# Mutating a minibinder against a Holliday junction resolvase

The target is a Holliday junction resolvase from Nitrososphaerota.

Target sequence: MANSYVLGRSREHNLLNKLRTNGWFAIRGSGSKAGMVVVDGKKYFPIDIISVKKEKKKTIVWFIQVSKYLSDIDEIERKYLVKWAKKVGAEPVLAWTFEKRRKSNPKRGKWEFYNLISKKYIEINIKDSKK

Starting binder sequence: MSEELITIEFKGYRFTIPKSFYEQIYKDFKRQFPGPMSEDDLETLLTAVAAKAKFKGYSVEELKQ

Folding the sequences together gives this model.
């Protein structure tokens, strides 16, 4: 039986690596206790990854929360992800992967992204950098 | 003391941050983007530093000049 904490770290590692190979600079958001939010004695870490990409006209910043399942998102973490992103001009993004079993899932191993402000799904083809 | 502070100016703001905080991000950046630092690379790096510094609550001053 898999430890959910270990599986969560593995998903974060997978996303970090895929962002990096696609030209994003990606780092962990909560390398220490900074960025922790305490609500009613419970601790929350709303930013898993900070990702930055320079485009022709602007630099894009994502504050990413990595989810295990489609709607498995804590409302407090979602609220503070949006709050922190707005404070610095970043985009609050939910990211998840289709880690289905061996069933035929054409999206297995792919990542989907959802922008909490624009309310738009973003599907990125993540592939190795040619340069 | 290992908590030496450095000052970085970026996009109209001055950040005073621990040297170790900057060096960790810089090390991650060079691992991902080896080679000489271009102007676009520097903007990407400093954008990430500024974003993380702001939510960690490090000193941030608006430059008016």
């Amino acid at each position: 039986m898999a430890n959910s904490y270990v599986l969560g770290r593995s998903r974060e590692h997978n996303l970090l690596n895929k962002l990096r190979t696609n030209g994003w600079f990606a780092i962990r958001g909560s390398g220490s206790k900074a960025g922790m939010v305490v609500v009613d004695g419970k601790k929350y870490f709303p930013i898993d990854i900070i990702s930055v990409k320079k485009e022709k006209k602007k630099t894009i910043v994502w504050f990413i929360q990595v989810s295990k399942y489609l709607s498995d998102i804590d409302e407090i973490e979602r609220k503070y992800l949006v709050k922190w992103a707005k404070k610095v001009g970043a985009e609050p993004v939910l990211a998840w992967t289709f880690e289905k079993r061996r069933k035929s899932n054409p999206k297995r191993g792919k990542w989907e992204f959802y922008n909490l402000i624009s309310k738009k799904y973003i599907e990125i083809n993540i592939k190795d950098s040619k340069k | 003391m290992s908590e030496e502070l450095i000052t970085i100016e970026f996009k109209g703001y001055r950040f005073t941050i621990p040297k170790s905080f900057y060096e960790q991000i810089y090390k991650d950046f060079k691992r991902q983007f080896p080679g000489p630092m271009s102007e676009d690379d520097l903007e990407t790096l400093l954008t990430a530093v500024a974003a993380k510094a702001k939510f960690k609550g490090y000193s941030v001053e608006e430059l008016k000049q």

All structures and outcomes here are computed, not measured, and come from assessing the interface of predicted complexes.

## Trial 1: Asp40Glu/Thr47Val/Ala51Leu/Lys56Leu

Introducing Asp40Glu/Thr47Val/Ala51Leu/Lys56Leu greatly lowers predicted affinity relative to the parent, the best design so far, which here is the starting binder. All four positions lie on the binder's second helix. In the parent, Asp40 meets target Lys54, Thr47 meets target Val52 and Thr59, Ala51 meets target Phe63, and Lys56 meets target Ala34. The variant cannot be placed reliably, so its contacts are unknown, but leucine may overfill the space that alanine occupies.

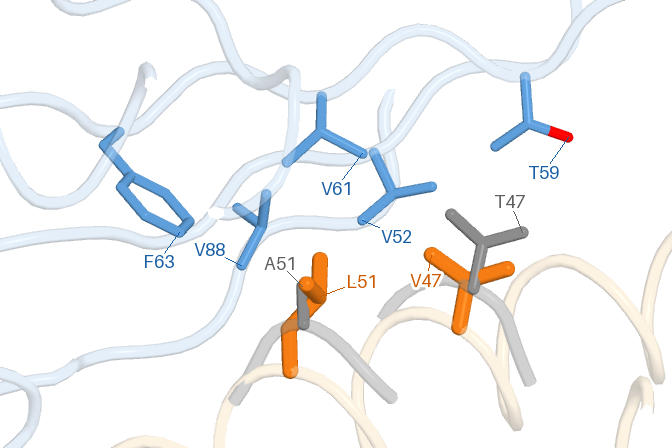
Ala51Leu and Thr47Val near target Val52, Thr59 and Phe63, with old side chains gray, new ones orange and target residues blue. Throughout, dashed lines are the polar contacts of just the one model drawn; a bond that most other predictions lack is treated as absent in the text.

## Trial 2: Phe29Val/Ala51Arg

With Phe29Val/Ala51Arg, modelled binding weakens sharply, and no dependable complex emerges. The parent's Phe29, on the first helix, rests against target Phe25, a ring that valine may be too short to reach. Arginine at 51 would also force a long, charged side chain against target Phe63.

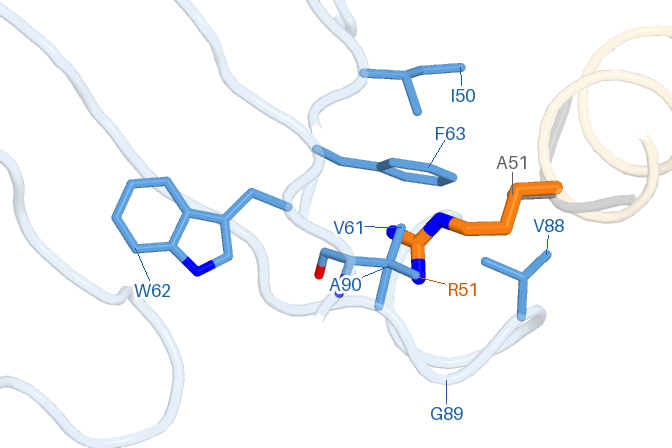
Ala51Arg, overlaid on the parent's pose, near target Ile50, Val61 and Phe63.

## Trial 3: Phe29Leu/Phe33Tyr/Glu43Asp/Ala51Arg

Carrying Phe29Leu/Phe33Tyr/Glu43Asp/Ala51Arg, the binder is predicted to bind far worse than the parent. Its position on the target is uncertain. Phe33, in the loop between the binder's helices, normally covers target Gly23, Trp24 and Phe25, while Glu43 hydrogen-bonds to target Thr59. Aspartate may fall short of that partner, although the recurring Ala51Arg and the altered aromatics are also suspects.

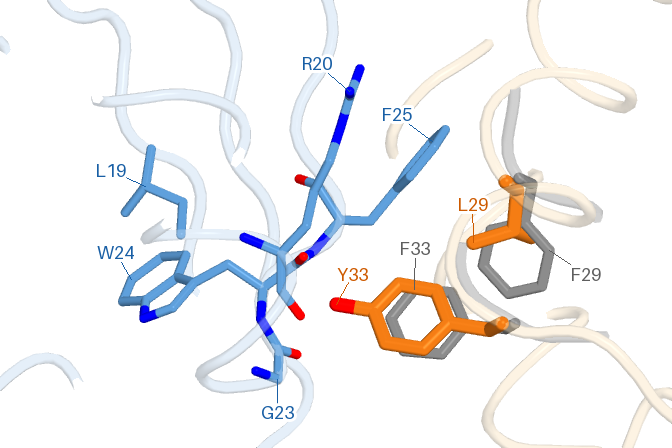
Phe33Tyr and Phe29Leu, overlaid on the parent's pose, near target Gly23, Trp24 and Phe25.

## Trial 4: Asp28Glu/Gln32Val/Phe33Tyr/Glu43Arg

Asp28Glu/Gln32Val/Phe33Tyr/Glu43Arg probably makes a much worse binder, and the prediction settles on no clear arrangement. The parent's Gln32 hydrogen-bonds to target Arg20 and the backbone of target Ala26, which valine's side chain cannot do. Glu43Arg reverses a charge beside target Lys54, plausibly adding repulsion.

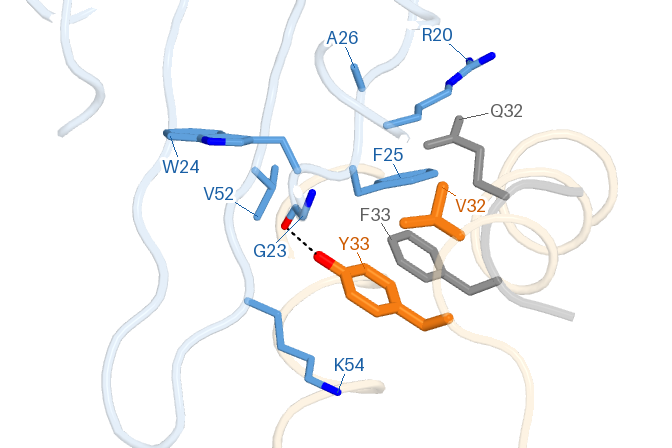
Gln32Val and Phe33Tyr near target Arg20, Trp24, Phe25 and Ala26.

## Trial 5: Phe33Leu/Ala51Leu/Lys52Arg/Phe55Lys

The binder with Phe33Leu/Ala51Leu/Lys52Arg/Phe55Lys falls far below the parent in predicted binding, with no trustworthy placement. The parent's Phe55 occupies a pocket formed by target Gly29, Gly35, Ile47, Ile50, Phe63 and Trp84. Lysine would replace the ring with a charge in these largely nonpolar surroundings. Arginine at 52 might also disturb the hydrogen bond to the backbone of target Arg28.

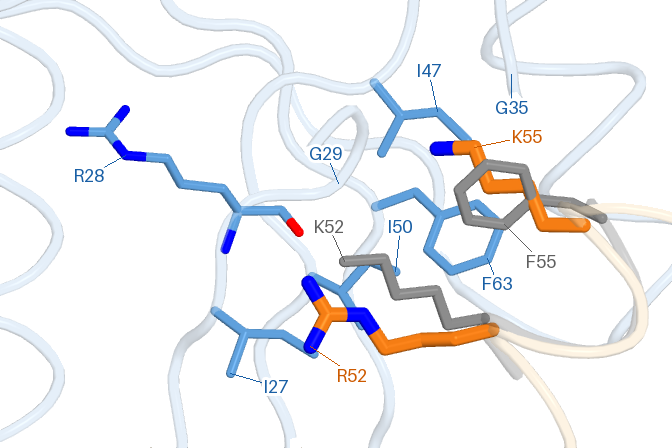
Phe55Lys and Lys52Arg, overlaid on the parent's pose, near target Arg28, Ile47, Ile50 and Phe63.

## Trial 6: Phe29Ile/Phe33Arg/Glu43His/Leu45Glu

Introducing Phe29Ile/Phe33Arg/Glu43His/Leu45Glu cuts predicted affinity steeply and leaves the binding mode unresolved. The binder loses both aromatic rings that meet target Phe25, along with an acid beside target Lys54. Leu45 has no consistent target contact in the parent, though a charge there could unsettle the binder's own packing.

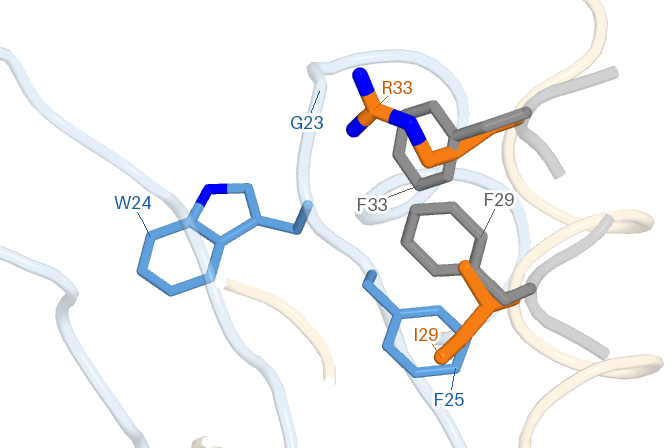
Phe33Arg and Phe29Ile, overlaid on the parent's pose, near target Gly23, Trp24 and Phe25.

## Trial 7: Phe33Ala/Glu43Trp

With Phe33Ala/Glu43Trp, predicted binding weakens, and the modelled complex is unreliable. Alanine offers little to cover target Trp24 and Phe25. Tryptophan puts a bulky, neutral ring where glutamate suited the polar target residues Lys54 and Thr59. Either change could account for the loss.

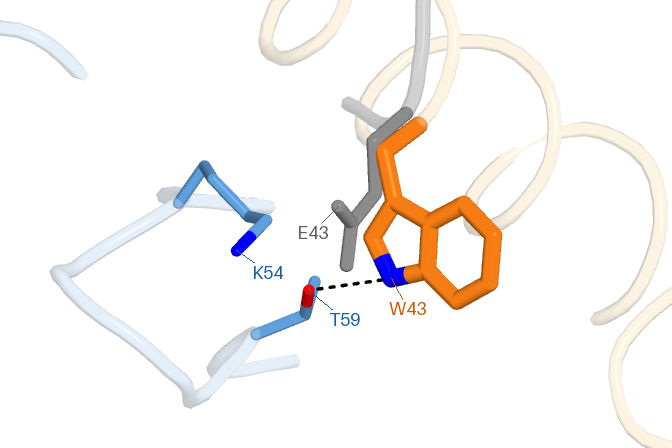
Glu43Trp near target Lys54 and Thr59.

## Trial 8: Gln32Leu/Asp40Tyr/Leu45His/Lys54Arg

Carrying Gln32Leu/Asp40Tyr/Leu45His/Lys54Arg, the binder is expected to bind much worse than the parent. No credible placement is found. Leucine cannot make Gln32's side-chain hydrogen bonds, and Asp40Tyr removes a negative charge next to target Lys54. The binder's own Lys54, which lies against target Val88, becomes bulkier while staying positive.

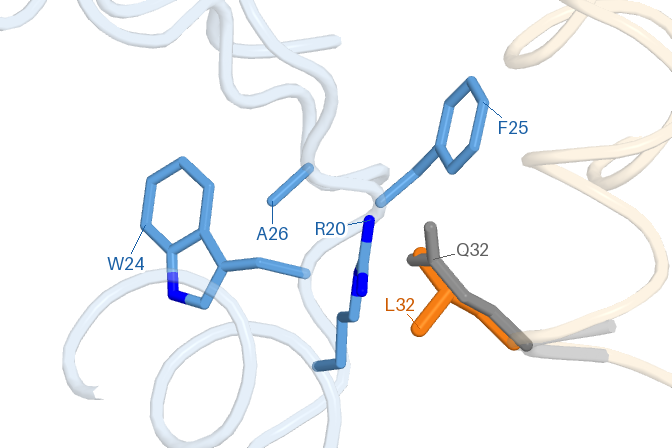
Gln32Leu, overlaid on the parent's pose, near target Arg20, Phe25 and Ala26.

## Trial 9: Thr44Val/Phe55Tyr

Thr44Val/Phe55Tyr probably makes a better binder, and this variant becomes the parent. Valine keeps threonine's branched shape but trades its hydroxyl for a methyl, which should suit target Phe25 and Val52. It retains those contacts and also reaches target Lys54.

Tyr55 still meets target Gly29, Gly35, Ile47 and Trp84, though no longer Ile50 or Phe63. Since the mutations arrive together, neither can be credited alone.

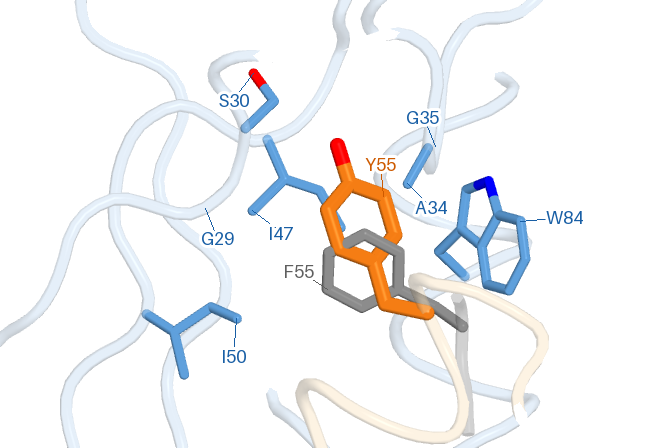
Phe55Tyr near target Gly29, Gly35, Ile47 and Trp84.

## Trial 10: Phe33Met/Ala48Val/Lys52Tyr/Tyr55Lys

The binder with Phe33Met/Ala48Val/Lys52Tyr/Tyr55Lys badly underperforms the new parent in the prediction, and where it sits is unclear. Lysine again replaces the ring at 55, while tyrosine may not reproduce Lys52's hydrogen bond to the target Arg28 backbone. Valine at 48 could also crowd target Phe25, which alanine already touches.

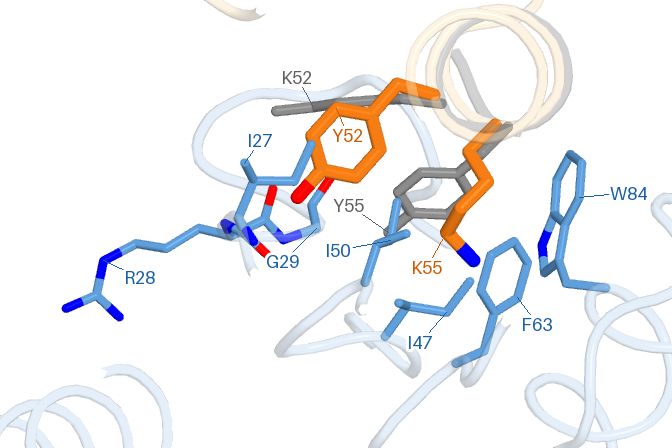
Tyr55Lys and Lys52Tyr, overlaid on the parent's pose, near target Arg28, Ile47, Ile50 and Trp84.

## Trial 11: Ile25Lys/Gln32Leu/Ala51Val/Lys54Arg

Introducing Ile25Lys/Gln32Leu/Ala51Val/Lys54Arg greatly reduces predicted affinity and gives no convincing complex. The binder's Ile25 normally lies against target Phe25 and Ile27, an unfavorable setting for a charge. Gln32Leu removes the amide that bonds to the target Ala26 backbone, and Ala51Val adds bulk beside target Phe63.

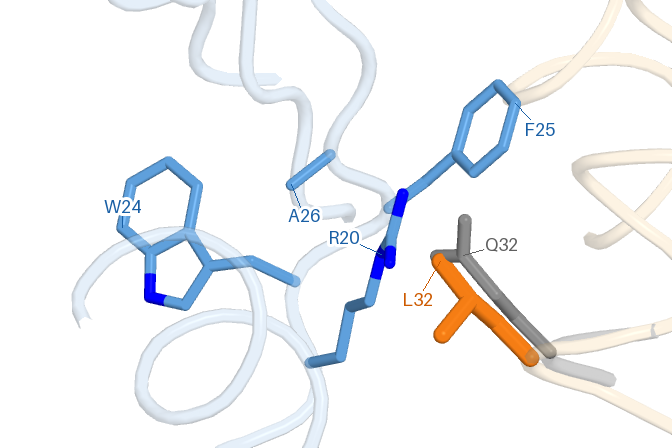
Gln32Leu, overlaid on the parent's pose, beside target Arg20, Trp24, Phe25 and Ala26.

## Trial 12: Val44Ile/Lys52Gln

With Val44Ile/Lys52Gln, computed binding weakens greatly. Yet Ile44 still meets target Phe25, Val52 and Lys54, and Gln52 keeps both the contact with target Ile50 and the hydrogen bond to the target Arg28 backbone. The contacts do not explain the loss, though isoleucine's extra bulk or the missing positive charge might.

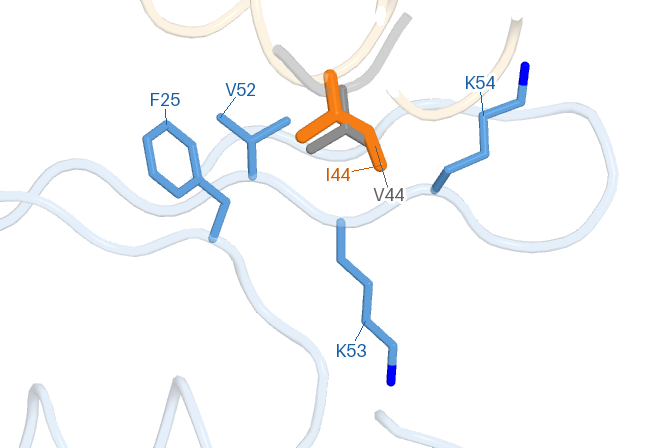
Val44Ile near target Phe25, Val52 and Lys54.

## Trial 13: Gln32Glu/Val44His

Carrying Gln32Glu/Val44His, the binder is predicted to bind far worse than the parent and cannot be positioned with confidence. Glutamate might attract target Arg20, but it lacks glutamine's ability to donate a hydrogen bond to the target backbone. Histidine brings a larger, polar ring to valine's site against target Phe25 and Val52.

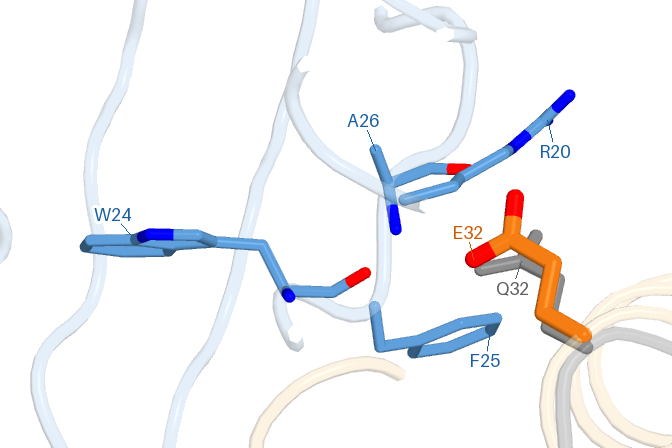
Gln32Glu, overlaid on the parent's pose, near target Arg20, Phe25 and Ala26.

## Trial 14: Lys54Thr/Lys56Val

Lys54Thr/Lys56Val is likely to improve binding, and both mutations are carried forward. On the second helix, Thr54 keeps the contact with target Val88 and adds target Lys87, while Val56 keeps target Ala34 and adds Gly35. The binder's Lys52 now touches target Gly29 too. Short, neutral side chains may fit more snugly here, and removing positive charge may ease repulsion from target Lys87.

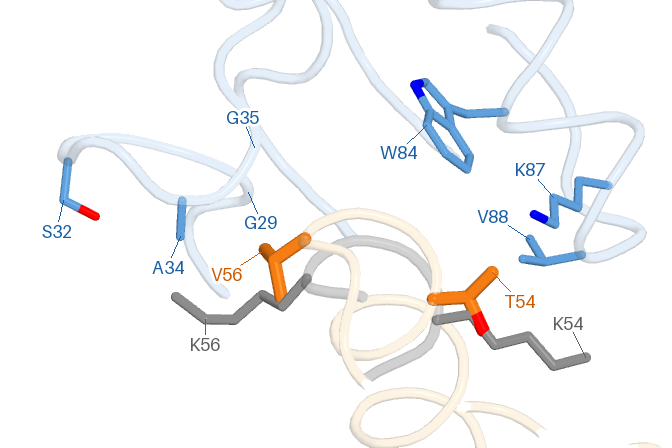
Lys56Val and Lys54Thr near target Ala34, Gly35, Lys87 and Val88.

## Trial 15: Phe33Val/Tyr55Asn

The binder with Phe33Val/Tyr55Asn underperforms the parent in modelled binding. Val33 loses steady contact with target Trp24 and Phe25. Asn55 still touches target Ile47 and makes a backbone hydrogen bond with target Gly35, but gives up tyrosine's packing against target Gly29, Pro46 and Trp84. Both replacements appear too small to cover what the rings did.

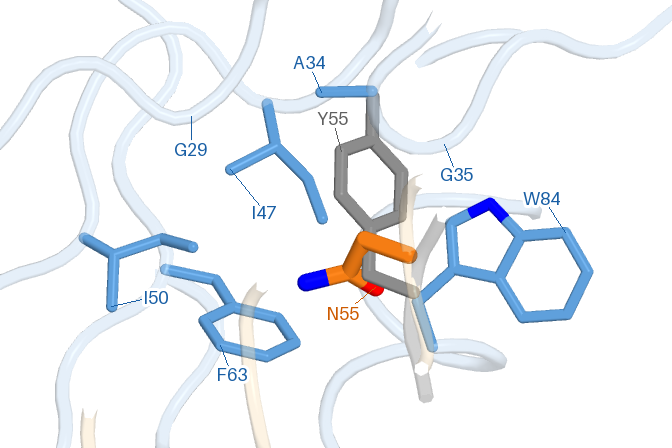
Tyr55Asn near target Gly29, Gly35, Ile47 and Trp84.

## Trial 16: Met1Asn/Phe15Leu/Ile25Leu/Ala48Gly

Introducing Met1Asn/Phe15Leu/Ile25Leu/Ala48Gly raises predicted affinity, making this variant the parent. Positions 1 and 15 have no lasting target contact before or after. Leu25 keeps target Ile27 but leaves target Phe25, and Gly48 only grazes the surface where alanine met that ring.

Elsewhere on the binder, Phe33 gains contact with target Gly23, Leu45 with target Phe25, and Lys52 with target Ile27. Lys52 loses target Gly29, and Asp28 eases off target Phe25. Removing the methyl at 48 may let the helices settle differently, but no variant isolates that effect.

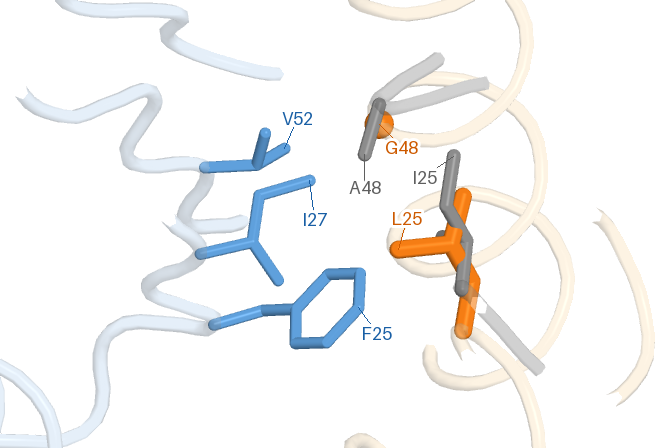
Ile25Leu and Ala48Gly near target Phe25, Ile27 and Val52.

## Trial 17: Asp28Tyr/Asp40Glu/Ala51Gly/Tyr55Phe

With Asp28Tyr/Asp40Glu/Ala51Gly/Tyr55Phe, predicted binding falls sharply. Tyr28 gains packing against target Ile27, and Phe55 keeps tyrosine's neighbors. However, Glu40 loses the salt bridge that Asp40 makes with target Lys54, and Gly51 only brushes target Phe63. These losses plausibly outweigh the gain, and a further glycine may destabilize the second helix.

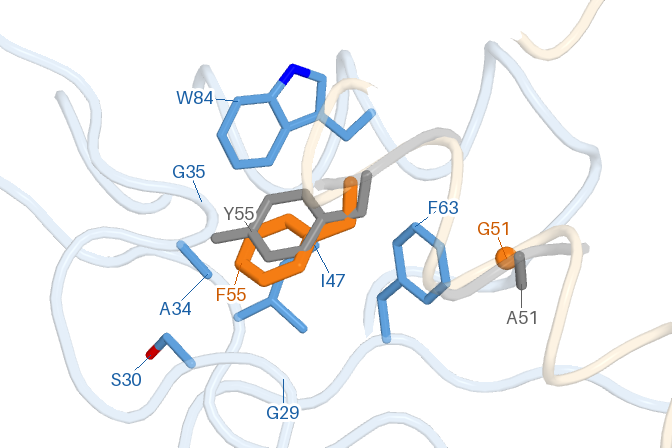
Tyr55Phe and Ala51Gly near target Gly35, Ile47, Phe63 and Trp84.

## Trial 18: Lys27Arg/Asp28Gln

Carrying Lys27Arg/Asp28Gln, the binder is expected to bind about as well as the parent, which is retained. Neither lysine nor arginine at 27 engages the target consistently. Gln28, like aspartate, only skims target Phe25 and Ile27, adding a glancing contact with target Arg20. Such peripheral positions on the first helix probably contribute little.

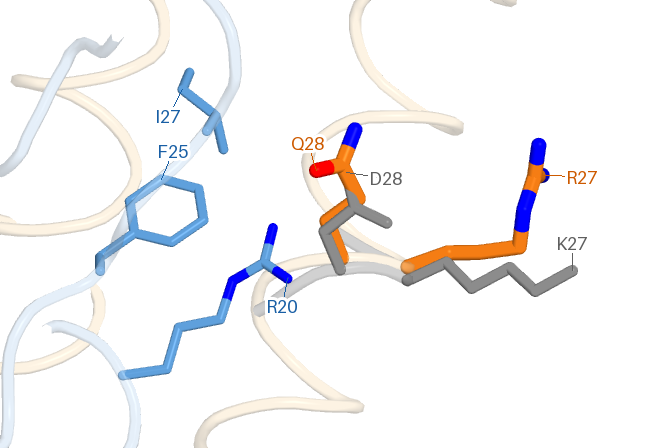
Asp28Gln and Lys27Arg, with target Arg20, Phe25 and Ile27.

## Trial 19: Asp28Glu/Leu45Arg/Lys52His/Tyr55Trp

Asp28Glu/Leu45Arg/Lys52His/Tyr55Trp probably makes a much worse binder. Glu28 forms a salt bridge with target Arg20, and Trp55 adds target Ile50 to tyrosine's contacts. But Arg45 largely loses leucine's packing against target Phe25, and His52 lacks the hydrogen bond to the target Arg28 backbone. The new contacts apparently do not compensate.

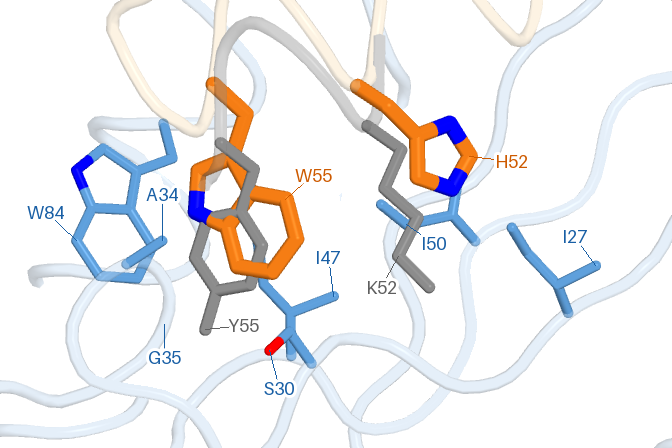
Tyr55Trp and Lys52His near target Ile27, Gly35, Ile50 and Trp84.

## The final design

The best design is that of trial 16, which also carries the mutations from trials 9 and 14. It is predicted to bind far better than the starting binder, with a confidently modelled interface.

Final sequence: NSEELITIEFKGYRLTIPKSFYEQLYKDFKRQFPGPMSEDDLEVLLTGVAAKATYVGYSVEELKQ

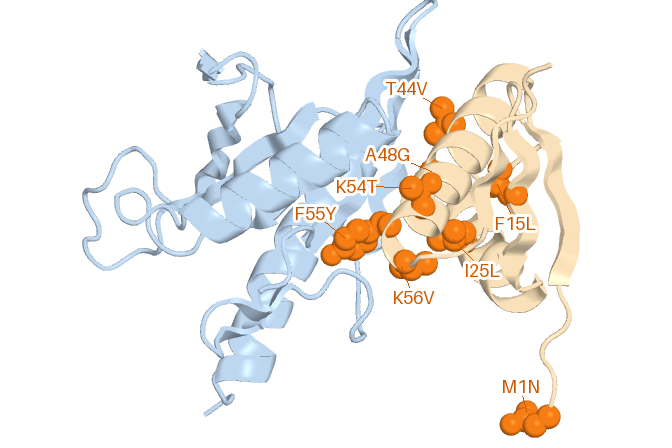
The final complex, with the target pale blue, the binder pale orange and side chains that differ from the start as orange spheres.

## What this target wants from a binder

The predictions favor nonpolar cover for target Phe25 and its neighboring strand residues, supplied by binder Leu25, Phe29, Phe33, Val44 and Leu45. They also favor an aromatic ring at binder position 55, tyrosine in the best design, against target Gly29, Gly35, Ile47 and Trp84. Small residues appear to suit the second helix's contact face: Gly48, Thr47 against target Val52, and Ala51 against target Phe63. Short, neutral Thr54 and Val56 are preferred as a pair over lysines.

The favored polar contacts are salt bridges from binder Asp40 and Glu43 to target Lys54, and hydrogen bonds from Glu43 to target Thr59 and from Lys52 to the target Arg28 backbone. Gln32, beside target Arg20 and Phe25, is also best kept.

Because every trial combines mutations, these preferences remain inferences. With that caution, the predictions argue against shrinking the rings at 29, 33 and 55, resizing Ala51, enlarging Val44, replacing Lys52 or the acids at 40 and 43, and placing charges against the target's nonpolar patches.